Q: What is the starting design, and how does it sit? The target is a type II toxin-antitoxin system PemK/MazF family toxin from Pseudomonadota.

Target sequence: MKRGDFVTITMQGDFGKPRPALVIQANHFSESATVTVLPVTSTLVAAPLLRIKLQPEMENGLQKPSQVMIDKIMTVKREKVGPTFGRLDANVLVEVERCLALFLGIAK

The 91-residue starting minibinder: SREAKEREYRRLRREFRELARRVLDLIPDDTERGRRLRKKFRRRVKRFLAGDFGDEGDDDDEDGFFFLDPGVMLAALIHRARFYLRKLAAQ

The predicted pose of the binder on its target:
């Protein structure tokens, strides 16, 4: 998996429902026992800097209008990460990175 | 194609069903805890095979099966089941 990939994660026990997430950790950490991701939801809310809108596209594998959740960054065990099913457009990934830096207080 | 996707979905359902049976074989049936776990697991597998990927949590059901392609959902479950089987077999 690489930064910018969409993967599934399972959160609720050993066989919880798979949910989409965006890999956001740098590729240099590919051997870590954990993977840091931003969750993706189809529950759309008006929160400009905290939600990045995505439309269904062939390359991202999403089936509904969705939002990347900037304020819900999480780290999961690698075993909880399922197969890659899509990839985020590079220009949108830059926007995600900017919003994340703002959220974390790293950028002005 | 749609036909190819449907064929792949049926293949994934068969694979998941087989893996689920193997997981059940590794859960003890001679303890109360093991019997409860087996019952809970069988119920969850039945729902997944019927295409019901929702939990009874908050809004999870709305984001479930129809959020991702059903084949992607099954592939993720197969990946988890294979990992779990390897973990149990190593004990």
């Amino acid at each position: 998996m690489k930064r910018g990939d969409f993967v599934t994660i399972t959160m609720q026990g050993d066989f919880g429902k798979p949910r989409p997430a965006l890999v956001i950790q740098a590729n240099h950490f590919s051997e870590s026992a954990t993977v840091t991701v931003l969750p993706v939801t189809s529950t759309l809310v008006a929160a400009p800097l905290l939600r990045i809108k995505l439309q269904p596209e062939m390359e991202n594998g999403l089936q509904k209008p969705s939002q990347v959740m900037i304020d819900k960054i999480m780290t999961v065990k690698r075993e909880k990460v399922g197969p890659t099913f899509g990839r985020l457009d590079a220009n949108v990934l830059v926007e995600v990175e900017r919003c994340l830096a703002l959220f974390l207080g790293i950028a002005k | 194609s749609r036909e190819a996707k449907e064929r792949e979905y049926r293949r994934l359902r068969r694979e998941f069903r087989e893996l689920a049976r193997r997981v059940l074989d590794l859960i003890p049936d001679d303890t109360e805890r093991g019997r409860r776990l087996r019952k809970k697991f069988r119920r969850r597998v039945k729902r997944f095979l019927a295409g019901d990927f929702g939990d009874e949590g908050d809004d999870d059901d709305e984001d479930g099966f129809f959020f991702l392609d059903p084949g992607v959902m099954l592939a993720a479950l197969i990946h988890r089941a294979r990992f779990y089987l390897r973990k149990l077999a190593a004990q």

A: Every structure and outcome here is computed, and none is measured. The binder's F41, R44 and F48 in helix 2, with A81 and Y84 in helix 3, surround target F15. Helix 3 also covers target P18, using M73, A76 and L77. In the binder's loop, F67 lies against target P20, V40, T41 and S42, and L68 against target P20 and F85. Each variant mutates the best binder so far, called the template.

Q: Can I order R80K with F83K without worrying about losing binding?

A: No, predicted binding drops. In helix 3, R80 hydrogen-bonds to the backbone of target D14 and E79, and F83 rests on E79. The variant has no reliable placement. Lysine may fail to replace either interaction, but the two mutations aren't separated.

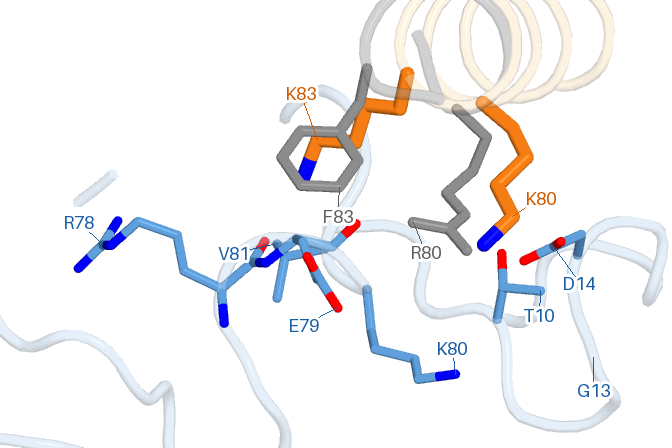
R80K and F83K near target D14, E79 and K80, with old side chains gray, new ones orange and target residues blue. Dashes in these pictures mark polar contacts in a single prediction; the discussion ignores those that don't recur across predictions.

Q: Is binding lost with D63E and D69N?

A: Yes, modelled binding declines. In the binder's loop, D63 hydrogen-bonds to target S42, while D69 only grazes target Q63. The longer glutamate may misplace that bond, though the variant's pose is too uncertain to tell.

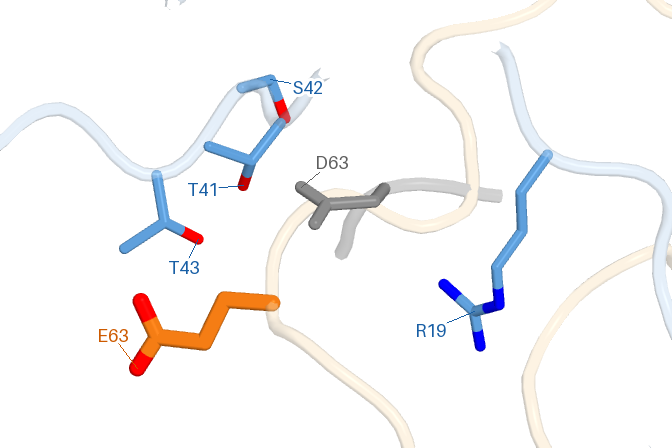
D63E laid onto the template's pose, near target R19, T41, S42 and T43.

Q: Weaker or stronger: the binder with D63T, V72F and A76F?

A: Much weaker in the prediction, with no dependable pose. Besides altering the loop's partner for target S42, this enlarges two helix 3 residues: V72 on target F85, and A76 on target T8 and P18. Two rings together may crowd that surface.

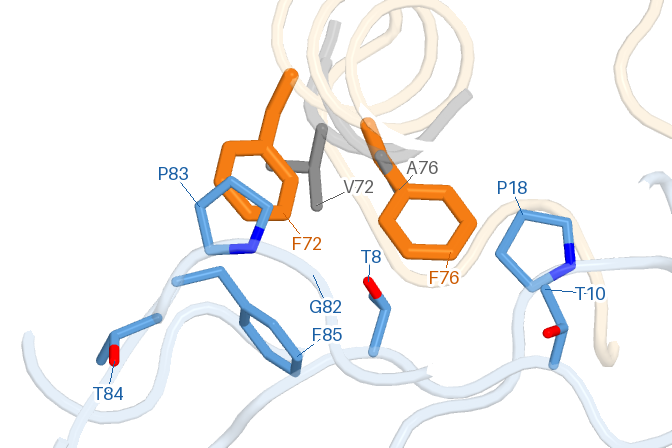
A76F and V72F near target T8, P18, P83 and F85.

Q: What's the likely effect of D55I, F67M and A76L?

A: A predicted loss in binding. Binder D55 hardly reaches target K17, whereas F67 fills the patch around target P20 and V40, and A76 meets target T8 and P18. Disturbed packing is plausible, but without a settled pose the cause stays open.

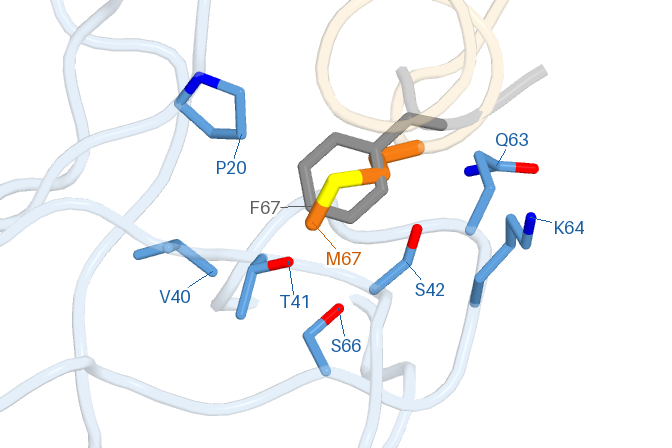
F67M near target P20, V40, T41 and S42.

Q: Up, down, or flat: how does the F67L, A76F variant affect binding?

A: Flat, as modelled, so the template stays. Binder L67 keeps the ring's contacts and adds target K64, while F76 extends to target I9, T10 and G82. However, binder R44, F53 and L77 lose packing against target F15, K17 and P18, respectively, which may cancel those gains.

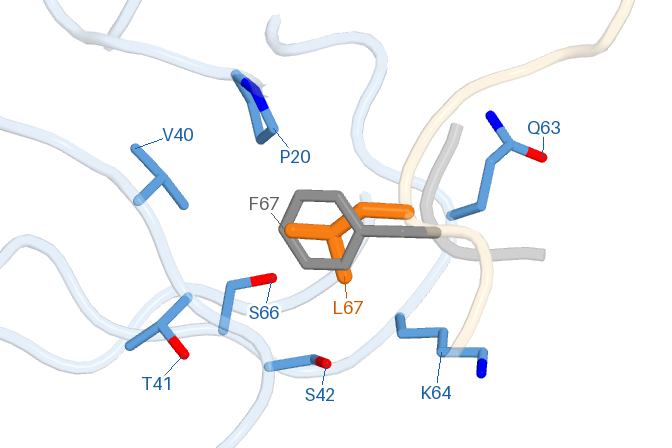
F67L near target P20, V40 and K64.

Q: I only have budget for variants that improve binding. Does L68D with M73Q and A75D qualify?

A: It doesn't; expected binding goes down, and no clear pose emerges. Binder L68 covers target P20 and F85, M73 covers target P18, and A75 skims target P83. Polar replacements probably suit these nonpolar surfaces poorly, since burying them costs their bonds to water.

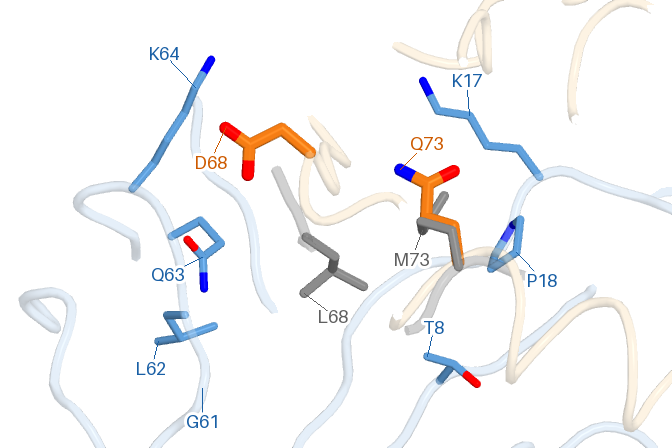
L68D and M73Q near target T8, K17, P18 and Q63.

Q: Can I safely order F67L with F83V?

A: Yes, binding is predicted to improve, and this becomes the template. Binder L67 again adds target K64 and keeps its backbone hydrogen bond with target Q63. V83 still touches target E79, while binder H79 gains a bond to E79's backbone and binder K87 a salt bridge with target D14. The smaller valine may let helix 3 settle, though neither mutation is tested alone.

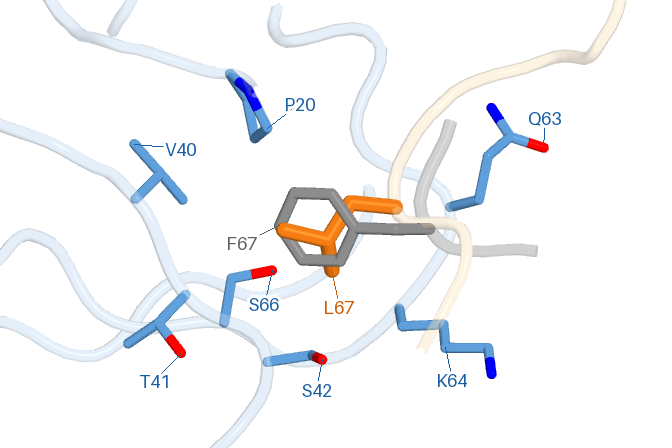
F67L near target V40, T41, Q63 and K64.

Q: Is binding lost with D69Y?

A: No, it's predicted to be preserved. This loop position goes from brushing target Q63 to lying against G61 and Q63. The added contact brings no evident benefit, and the mutation isn't kept.

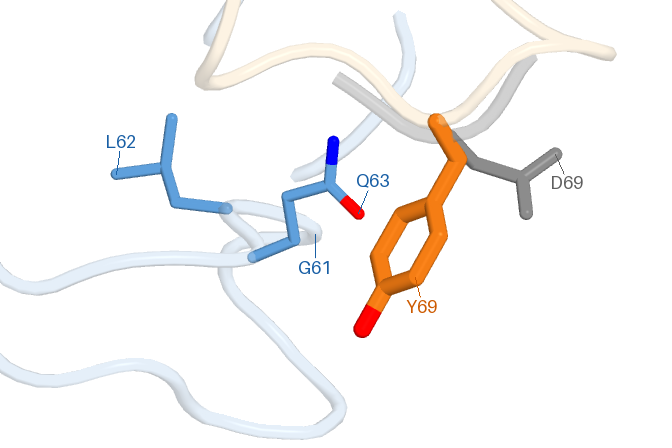
D69Y beside target G61, L62 and Q63.

Q: Weaker or stronger with L68S and L77I?

A: Weaker, by prediction. Binder I77 still meets target P18, but S68 leaves target P20 and F85 to hydrogen-bond with Q63. Binder R44 also loses its bond to the backbone of target F15. The new polar contact probably can't repay the lost hydrophobic cover.

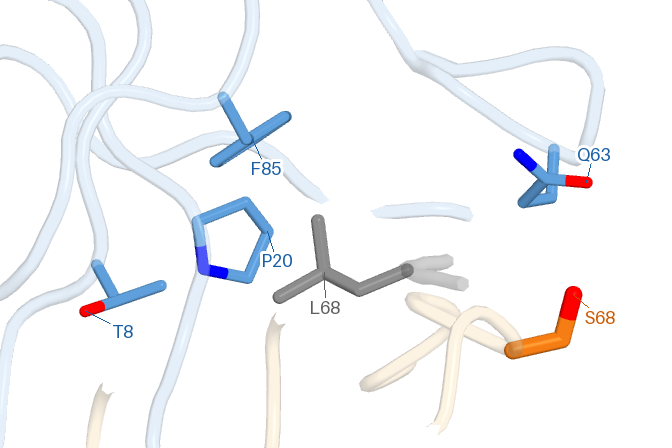
L68S near target P20, Q63 and F85.

Q: What should I expect from D60E, L68F and L77F?

A: A loss in computed binding. In the loop, E60 scarcely reaches target T43, while F68 adds target T8, P18 and R19. In helix 3, F77 trades target P18 for F15, and binder R44 again loses its bond there. The rings may displace neighbors even as they touch more surface.

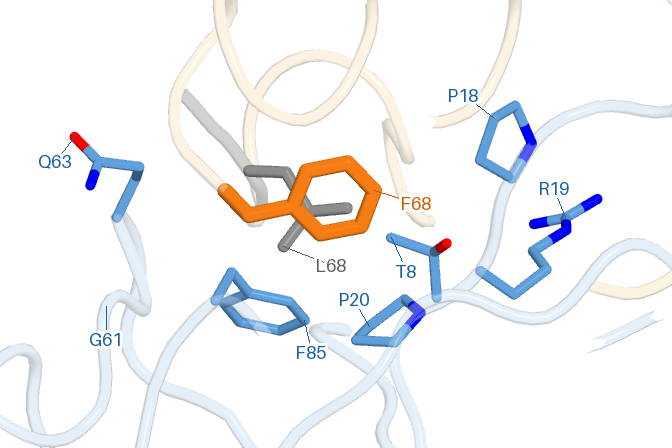
L68F near target T8, P18, R19, P20 and F85.

Q: Up, down, or flat for R80Q?

A: Up, in the prediction, and it joins the template. Binder R80 hydrogen-bonds to target T10 and the D14 and E79 backbones and forms a salt bridge with D14, but sits near the target's positive K80. Glutamine keeps the packing on target T10 and F15 and bonds to the G16 backbone, while binder F16 and L77 gain contact with F15. Less repulsion and fuller packing may outweigh the lost bonds.

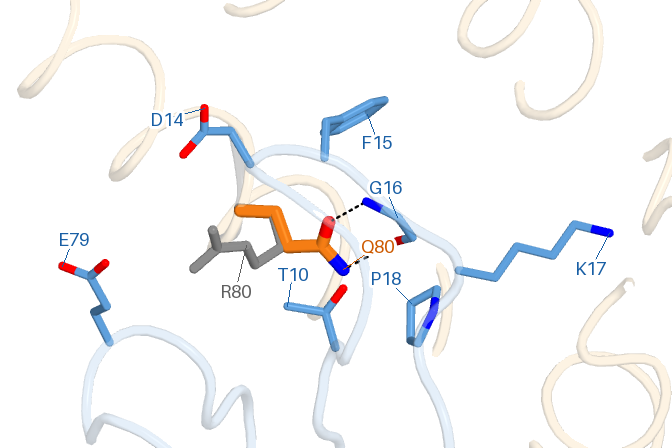
R80Q among target T10, D14, F15 and G16.

Q: If I only pay for improvements, does D60L with L77N qualify?

A: It doesn't; predicted binding falls sharply. The loop's D60 has no stable partner here, and L60 reaches target M11, P39 and M69. But binder N77 nearly lets go of target F15 and P18, and binder L67 loses target S42. Putting a polar amide at that nonpolar site may be costly, although either mutation could contribute.

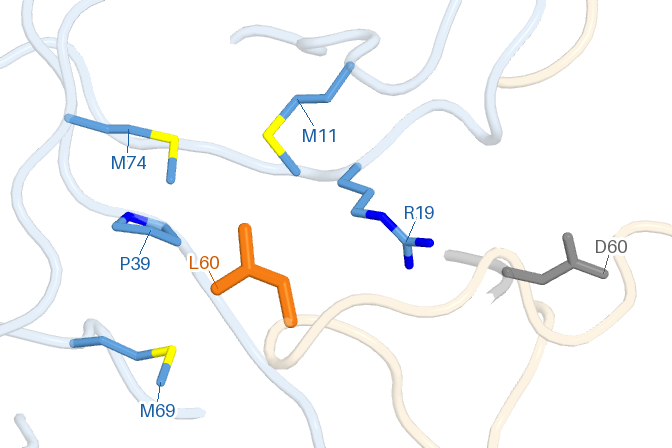
D60L near target M11, P39 and M69, with the template laid onto the variant's pose.

Q: Can I order D29A, L68I and A76G without risking binding?

A: Yes, modelled binding improves, and all three enter the template. Loop position 29 has no lasting target contact either way, I68 keeps target P20 and F85, and G76 only skims target T8, P18 and P83. Binder F53 regains target K17, while D55 and D58 engage target R19. A subtle reseating may help, but no single mutation earns the credit.

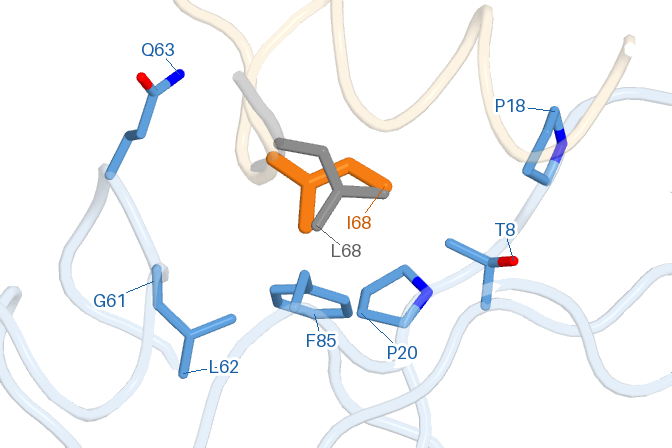
L68I near target T8, P20 and F85.

Q: Is binding lost with L26A and F65Y?

A: Yes, it's expected to decline. Position 26 in helix 1 has no steady partner on the target, and the loop's Y65 holds target K64 just as F65 does. Binder D58 loses packing on target R19, while V23 gains target F15. These contacts don't clearly explain the loss.

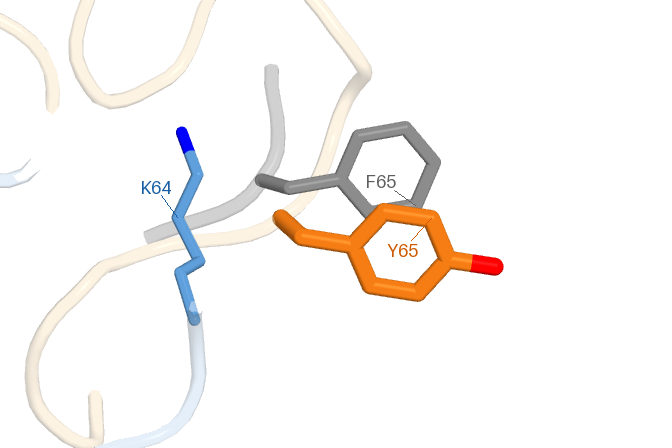
F65Y beside target K64.

Q: Weaker or stronger: the binder with V72E?

A: Stronger binding isn't what's predicted; it comes out weaker. This helix 3 position still meets target F85, but now brings a charge to a hydrophobic ring, probably a poor match. Binder D58 also loses packing on target R19, and D60 its hold on target T41.

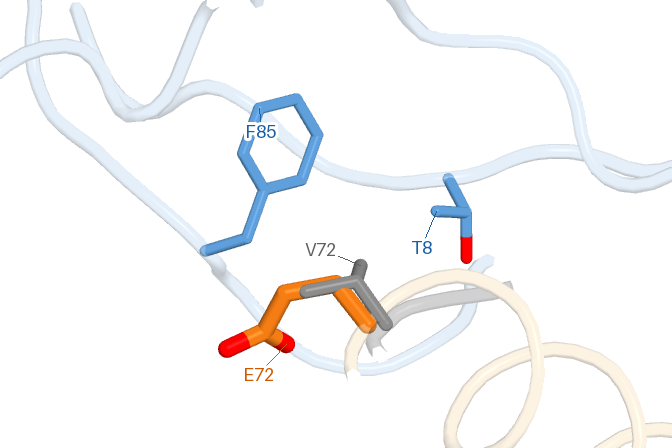
V72E near target T8 and F85.

Q: What's the likely effect of L77V?

A: No real change in predicted binding, so the template keeps leucine. The shorter valine retains target P18 but loses F15. In the binder's loop, D59 takes over target K17 from F53 and D58, a rearrangement that may compensate.

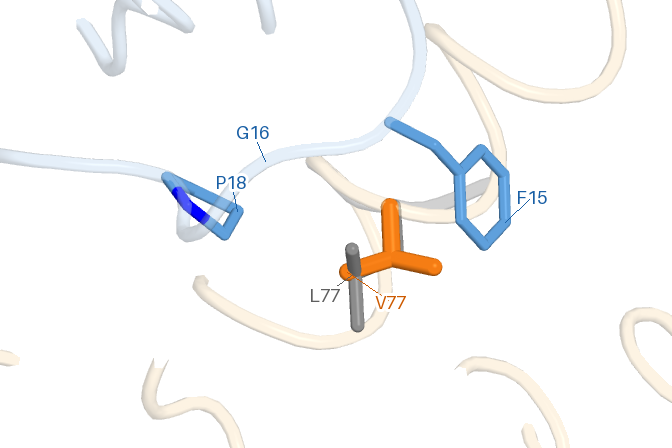
L77V near target F15, G16 and P18.

Q: Up, down, or flat: how does F16W affect binding?

A: Far down, as computed. F16 in helix 1 touches target F15, whereas tryptophan makes no stable target contact. Binder F48 loses F15 too, and D55 loses its salt bridge with target R19. The larger ring probably distorts the pocket around F15.

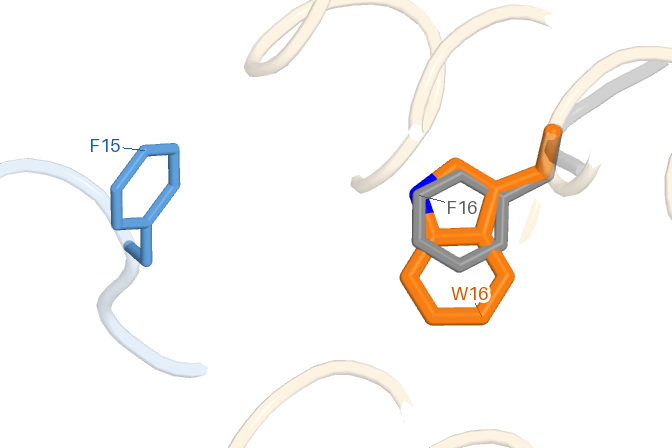
F16W beside target F15.

Q: Which design is best overall?

A: The one carrying D29A, F67L, L68I, A76G, R80Q and F83V. It is predicted to bind far better than the start, with a confidently modelled interface.

Its sequence: SREAKEREYRRLRREFRELARRVLDLIPADTERGRRLRKKFRRRVKRFLAGDFGDEGDDDDEDGFFLIDPGVMLAGLIHQARVYLRKLAAQ

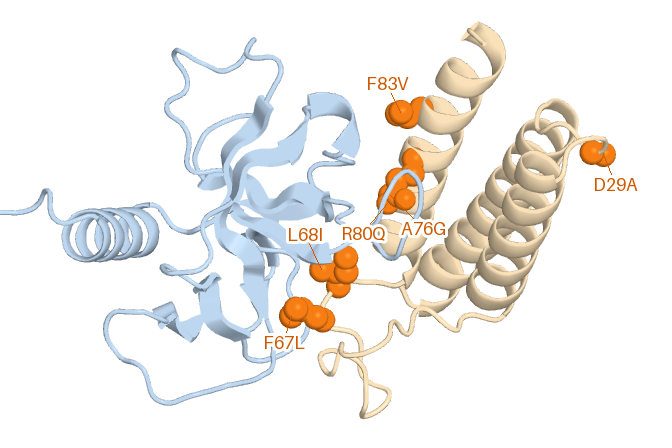
The final complex, with the target pale blue, the binder pale orange and side chains changed from the start as orange spheres.

Q: What does this target want from a binder?

A: The predictions favor a fitted hydrophobic pocket for target F15, built from binder F16, F41, F48 and L77, with R44 and a neutral Q80 bonding to the nearby target backbone. They also favor medium-sized nonpolar side chains at binder 67, 68 and 72, covering target P20, V40 and F85. Binder G76 and V83 fit, though each arrives with other mutations, and valine is tolerated at 77.

Complementary charges surround this core. The binder's loop aspartates, D55, D58, D61 and D63, meet target K17, R19 and K64, while binder K87 pairs with target D14 and E79.

The predictions argue most directly against tryptophan at binder 16, glutamate at 72 and arginine at 80. Combined mutations also caution against polar residues at 68 and 77. Extra bulk often adds contacts without improving predicted binding, so side chains that preserve the fit around target F15 and P20 look preferable.